Side-chain variants of a minibinder against a DUF4411 family protein

The site on this DUF4411 family protein from Pseudomonadota poses a problem of mixed chemistry. A small nonpolar patch of proline, valine, isoleucine and phenylalanine lies among many acidic side chains and the occasional arginine. A binder has to cover this surface while compensating any charged group that it takes out of water.

The target sequence: MHLLDANVLITAHNLYYPIGRFPEFWDWLVHMGNTGEIKIPLEILEEITEGSEIGRWLSEGDNYESLRLDEEVDPALVQAVIEKYAPDLNDAEIIEIGRDPFLIAYAMAQPADRIVVTVEASKPSAKRANRRIPDVCKDLGVEWCNSFEMMNALNFTTGWRARV

The starting design, a minibinder of 77 residues: HPLSPRERRRQAIEEAIHAVNRRFKFIDTRAEARIGRVAKVYLKEGTEESREALIAAYERYVEMLEEGIAYAREELP

Modelled complex:
């Protein structure tokens, strides 16, 4: 199961597969959501502005429900992720990190079966709240990949419907 | 200059308070996301089923707060 950061959708729409020009990609995401191979945690989905193009697309048909991970992650896992940023984060630093700890915590709940998908690049020199998702995942033994690695692993092509 | 036993206890209490406060922030984040979603559905549909789902989301928030209090009882020294 690939767990998406909200920026995976935003970057795909803005840079690679604009909604409306590449229906094959967006229809594929919904298909993969329905098979359980791609999911997005509720806390991450609710970061997406309802009036945005992605937010409007999620409101169409069953798109939101197809992609929503129907699960409540153990809050102890969220706390364990926060501690990997630093042992003594202040309130401003926790606000800066945002909801990334929820994404990683959902992967930690089933680490053999789940992988985090992120647009962030590794930066091992970053500290505290500036730590990157790949580097925090590494410290936790959580698998991660980028969007292109996900599409490769799940064999996305514009002709995907002919193979299913 | 190492911390005295009294200073170490104060630090342990402060750390436990911070841990409890973080747990309640996580509860609030999850509840806001769930209640917000279910409220949007009720606003759009206006059915008895969607109304009851919103009430159930508020009830689940109370349950999560009770779980947070149980965590606090174990975490606070």

All structures and binding outcomes here were computed, from a prediction model's assessment of the interface, and none was measured.

The starting design laid its first helix across the site. The binder's Phe26 faced the nonpolar patch, while its Glu32, Arg37 and Lys40 paired with the target's Arg99, Glu65 and Glu46, respectively. The second helix reached the target through Arg60 and Tyr71. Each variant was made from the best design so far and compared with it.

The first design carried T29M, at a first-helix threonine that lay against the target's Arg99 and Phe102. Predicted binding was weaker. The complex could not be modelled with confidence, so the methionine's contacts are unknown, but a long, flexible chain may have been a poor substitute for a compact, branched one.

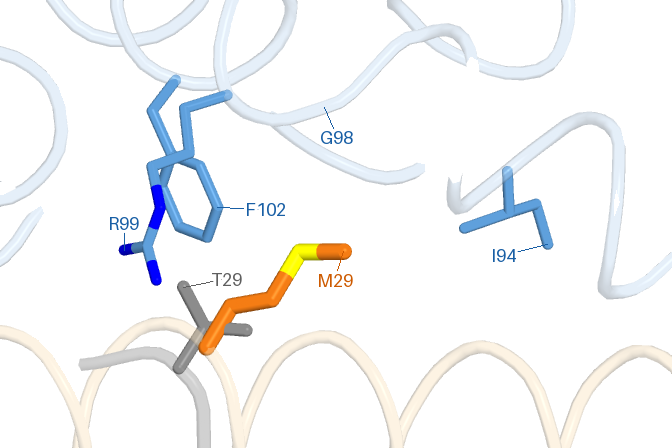
T29M beside target Ile94, Gly98, Arg99 and Phe102, with the old side chain in gray, the new one in orange and the target's residues in blue. Here and below, any dashes link polar atoms that lie close in one sampled model; a bond that most other predictions lack is treated as absent in the text.

R23W replaced a first-helix arginine that rested on the target's Pro75 and Gln79 and hydrogen-bonded to the latter. This gave far weaker predicted binding, with no reliable placement of the binder. Arginine can bend along a surface and still donate a hydrogen bond from its tip, and a rigid indole probably could not do both here.

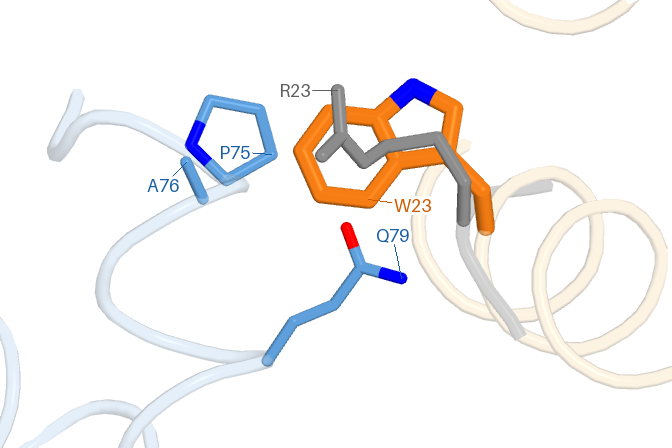
R23W laid onto the earlier design's pose, near target Pro75, Ala76 and Gln79.

On the second helix, R60H changed the arginine that formed a salt bridge with the target's Glu72. Binding was predicted to be much weaker, and the binder's position became uncertain. Histidine is shorter and mostly uncharged at neutral pH, so it presumably could not maintain the ion pair.

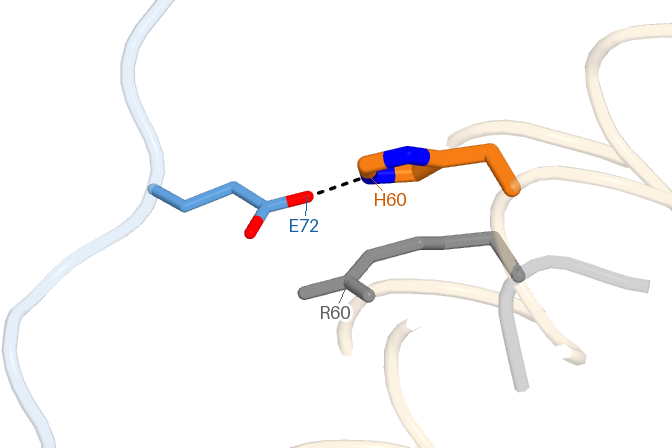
R60H and target Glu72.

A33Y put a tyrosine where a first-helix alanine touched the target's Leu42, Glu43 and Glu46. The result was far weaker predicted binding, and the starting design remained the best so far. There was no trustworthy complex to inspect, but a methyl group that already reaches the target implies a close approach of the helices, with little room for a ring.

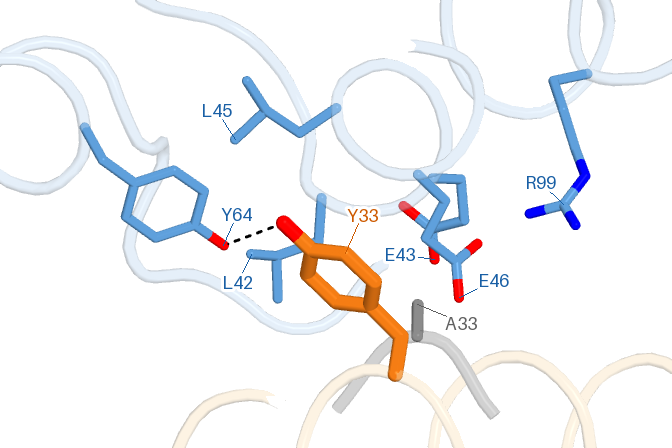
A33Y among target Leu42, Glu43, Leu45, Glu46, Tyr64 and Arg99.

F26I exchanged one hydrophobic side chain for another, where the phenylalanine had contacted the target's Val78, Gln79, Ile82 and Phe102. Predicted binding became far stronger, and the mutation was carried forward. Ile26 kept those partners and added Pro75. Elsewhere, the binder's Arg23 gained contact with target Ala76, and target Leu42 now met the binder's Arg37 in place of Ala33. The smaller, branched side chain probably fitted the patch more closely and let the helix settle a little differently.

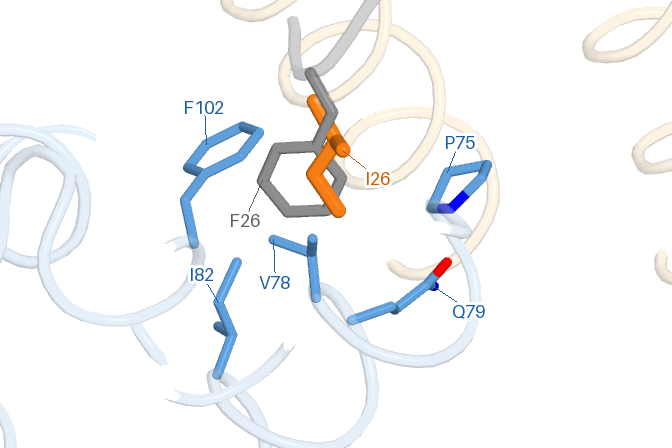
F26I against target Pro75, Val78, Gln79, Ile82 and Phe102.

With Ile26 in place, T29S removed a methyl group from the threonine touching the target's Arg99 and Phe102. The design was predicted to bind more weakly. Ser29 still reached Phe102 but no longer met Arg99. Since serine retains the hydroxyl, the comparison suggests that threonine's methyl group supplied useful packing.

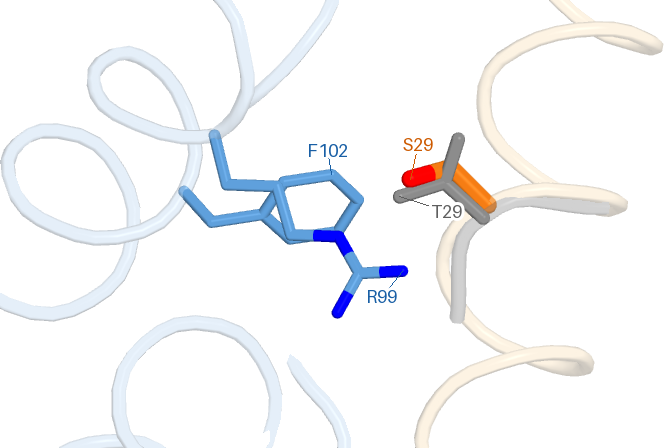
T29S next to target Arg99 and Phe102.

I26T altered the isoleucine seated among the target's Pro75, Val78, Gln79, Ile82 and Phe102. Here predicted binding was much weaker, and no dependable binding mode emerged. Threonine shares isoleucine's branching, but it is smaller and would probably have brought a hydroxyl into largely nonpolar surroundings.

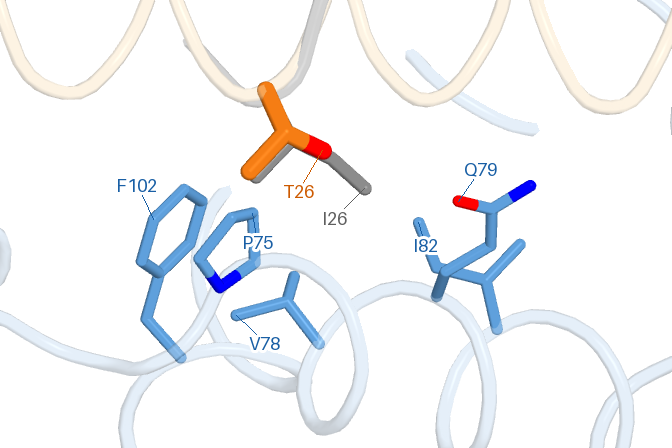
I26T laid onto the earlier design's pose, with target Pro75, Val78, Gln79, Ile82 and Phe102.

R30E reversed the charge of a first-helix arginine that, in the best design so far, lay along the target's Glu72 and formed a salt bridge with it. Predicted binding weakened. The binder also adopted a different pose, in which Glu30 sat against another negative charge, the target's Glu120. Repulsion from the acidic residues around the original position may have disfavored the earlier arrangement.

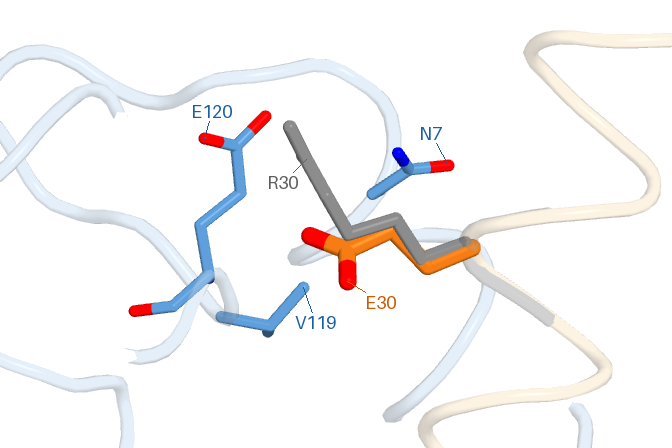
R30E with the old binder laid onto the new pose, near target Asn7, Val119 and Glu120.

K25I replaced the first-helix lysine that paired with the target's Asp91. Predicted binding was essentially unchanged, and the lysine was retained. Ile25 touched the target's Ile94 instead, while the binder's Arg23 lost its contact with target Ala76. The new nonpolar contact may have roughly repaid what was given up.

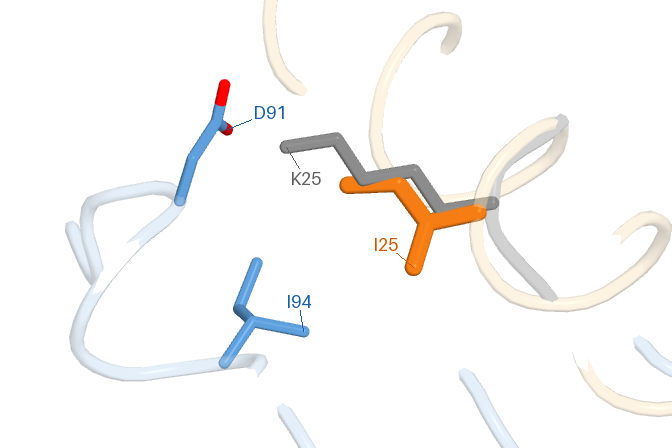
K25I with target Asp91 and Ile94.

A33M introduced a flexible, unbranched side chain at the alanine that now touched the target's Glu43 and Glu46. Far weaker binding was predicted, and the binder could not be placed with any certainty. That methionine fared like tyrosine points to size as the likely difficulty, since flexibility did not relieve it.

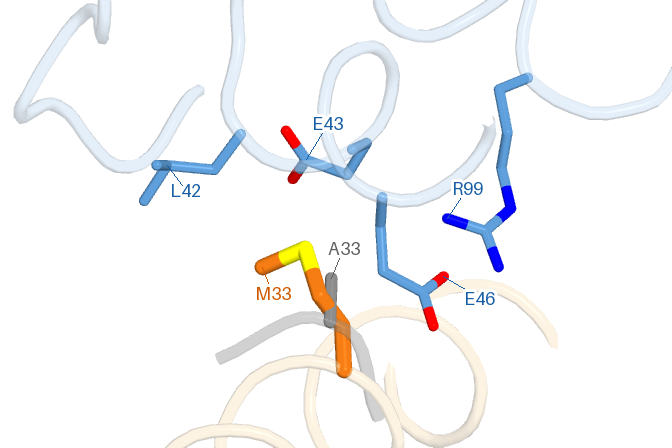
A33M among target Leu42, Glu43, Glu46 and Arg99.

R60I put a hydrocarbon side chain in place of the second-helix arginine paired with the target's Glu72. Predicted binding was again far weaker, without a credible model of the complex. Histidine and isoleucine are chemically quite different, so the simplest reading is that both lacked arginine's charge and reach.

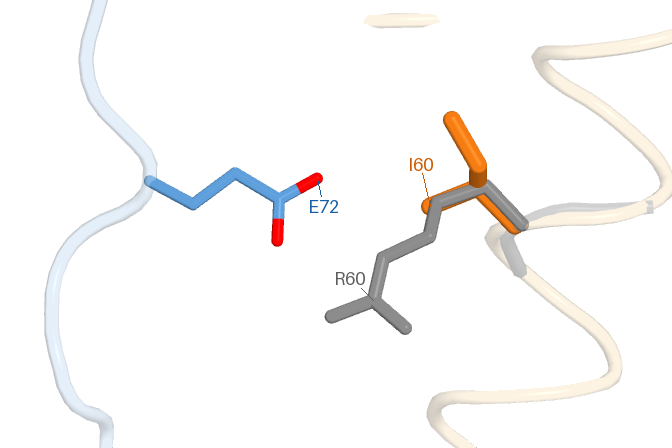
R60I laid onto the earlier design's pose, beside target Glu72.

R22L changed a first-helix arginine that lay over the target's Ile82 and Ile94 and hydrogen-bonded to the backbone of its Leu89. Predicted binding was stronger, making F26I+R22L the best design so far. Leu22 nestled against the target's Gln79 and Ile82. The binder's His18 took over the hydrogen bond to Leu89 and touched target Asp88, while its Lys25 gained contact with target Ile94. Leucine probably extended the nonpolar face one turn from Ile26, at little cost because a neighbor now satisfied the target's backbone.

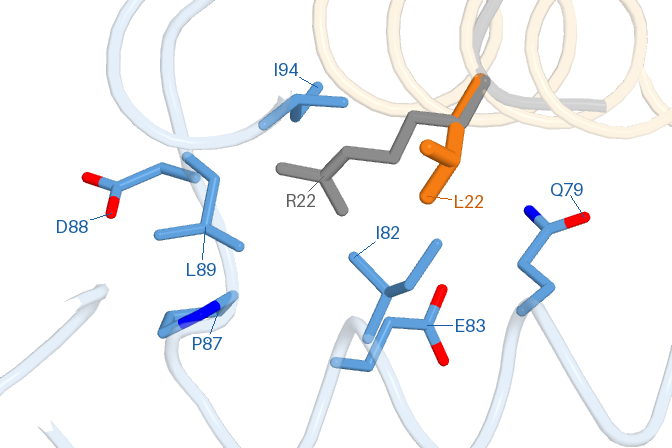
R22L with target Gln79, Ile82, Glu83, Pro87, Asp88, Leu89 and Ile94.

On that background, T29W placed a large aromatic group at the threonine adjoining the target's Arg99 and Phe102. The prediction was for weaker binding. Trp29 kept both partners and also reached target Ile94, but the binder's Lys25 lost its contact with that residue. The binder's Arg30 gained contact with Phe102 and gave up a salt bridge it then had with target Glu43. The indole seems to have made room at its neighbors' expense.

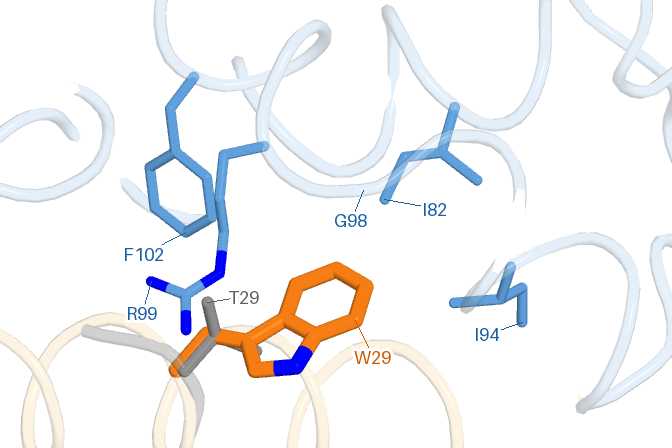
T29W among target Ile82, Ile94, Gly98, Arg99 and Phe102.

R30M replaced an arginine with several partners on the target: it formed the salt bridge with Glu43, leaned on Glu72, and hydrogen-bonded to Tyr106 and the backbone of Glu71. Binding was predicted to be stronger, and the mutation was kept. Met30 lay against the target's Glu72, Val73, Pro75 and Phe102. The binder's Ala33 regained target Leu42, although its Lys25 lost target Ile94. Arginine's partners had shifted from model to model, hinting that its polar bonds were not firmly held. Methionine probably covered the edge of the nonpolar patch without the cost of stripping water from a charge.

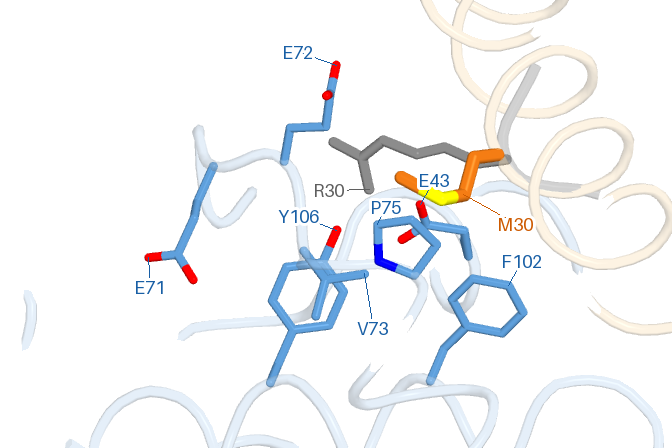
R30M with target Glu43, Glu71, Glu72, Val73, Pro75, Phe102 and Tyr106.

I26H put an imidazole where the isoleucine still met the target's Pro75, Val78, Gln79, Ile82 and Phe102. Predicted binding came out weaker. His26 touched only Val78 and Gln79. The binder's Leu22 traded target Ile82 for Ile94, and its His18 lost hold of target Asp88 and Leu89. A flat, polar ring apparently filled the patch poorly, with effects extending two turns along the helix.

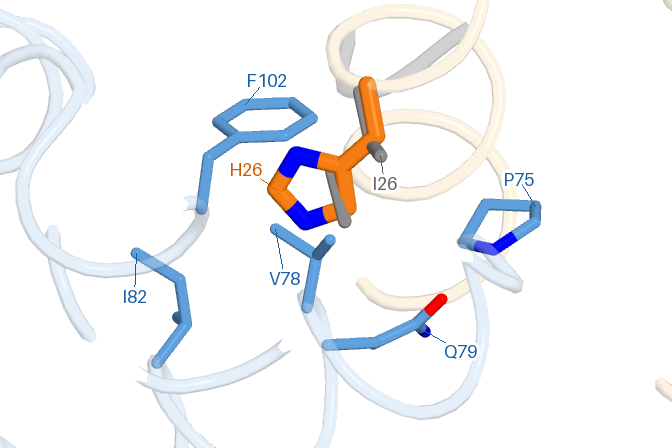
I26H beside target Pro75, Val78, Gln79, Ile82 and Phe102.

The best design overall was R22L+F26I+R30M, which had a confidently modelled interface and far stronger predicted binding than the start.

Its sequence: HPLSPRERRRQAIEEAIHAVNLRFKIIDTMAEARIGRVAKVYLKEGTEESREALIAAYERYVEMLEEGIAYAREELP

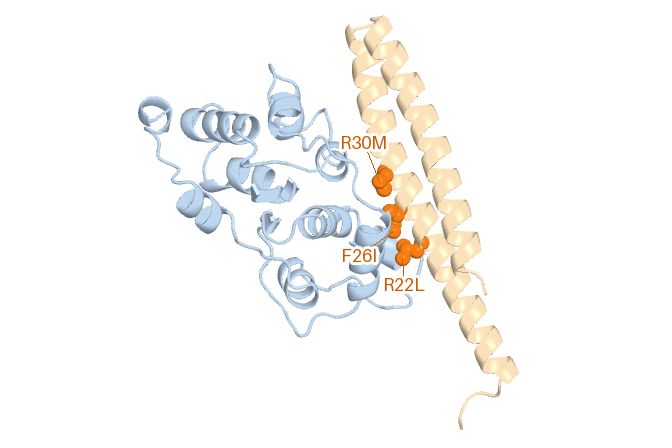
The whole final complex, with the target in pale blue, the binder in pale orange and the side chains changed by R22L+F26I+R30M as orange spheres.

For this target, the predictions favored a nonpolar stripe on successive turns of the binder's first helix, with Leu22, Ile26 and Met30 covering the surface around the target's Val73, Pro75, Val78, Ile82 and Phe102. At the central position, isoleucine was preferred to a larger aromatic ring and to polar side chains. Beside the stripe, fit appeared to matter more than added surface. Binder position 29 favored threonine over both smaller and larger replacements, and position 33 favored alanine over bulky ones.

Around this core, the predictions favored keeping the binder's Arg60 opposite target Glu72 and its Arg23 on target Gln79, whereas its Lys25 could become isoleucine with little effect. The salt bridges from the binder's Glu32, Arg37 and Lys40 persisted but were not tested by mutation. The changes to avoid, by these predictions, were bulk at binder position 33, polarity at 26, a negative charge at 30, tryptophan at 23 and loss of the long, positive side chain at 60.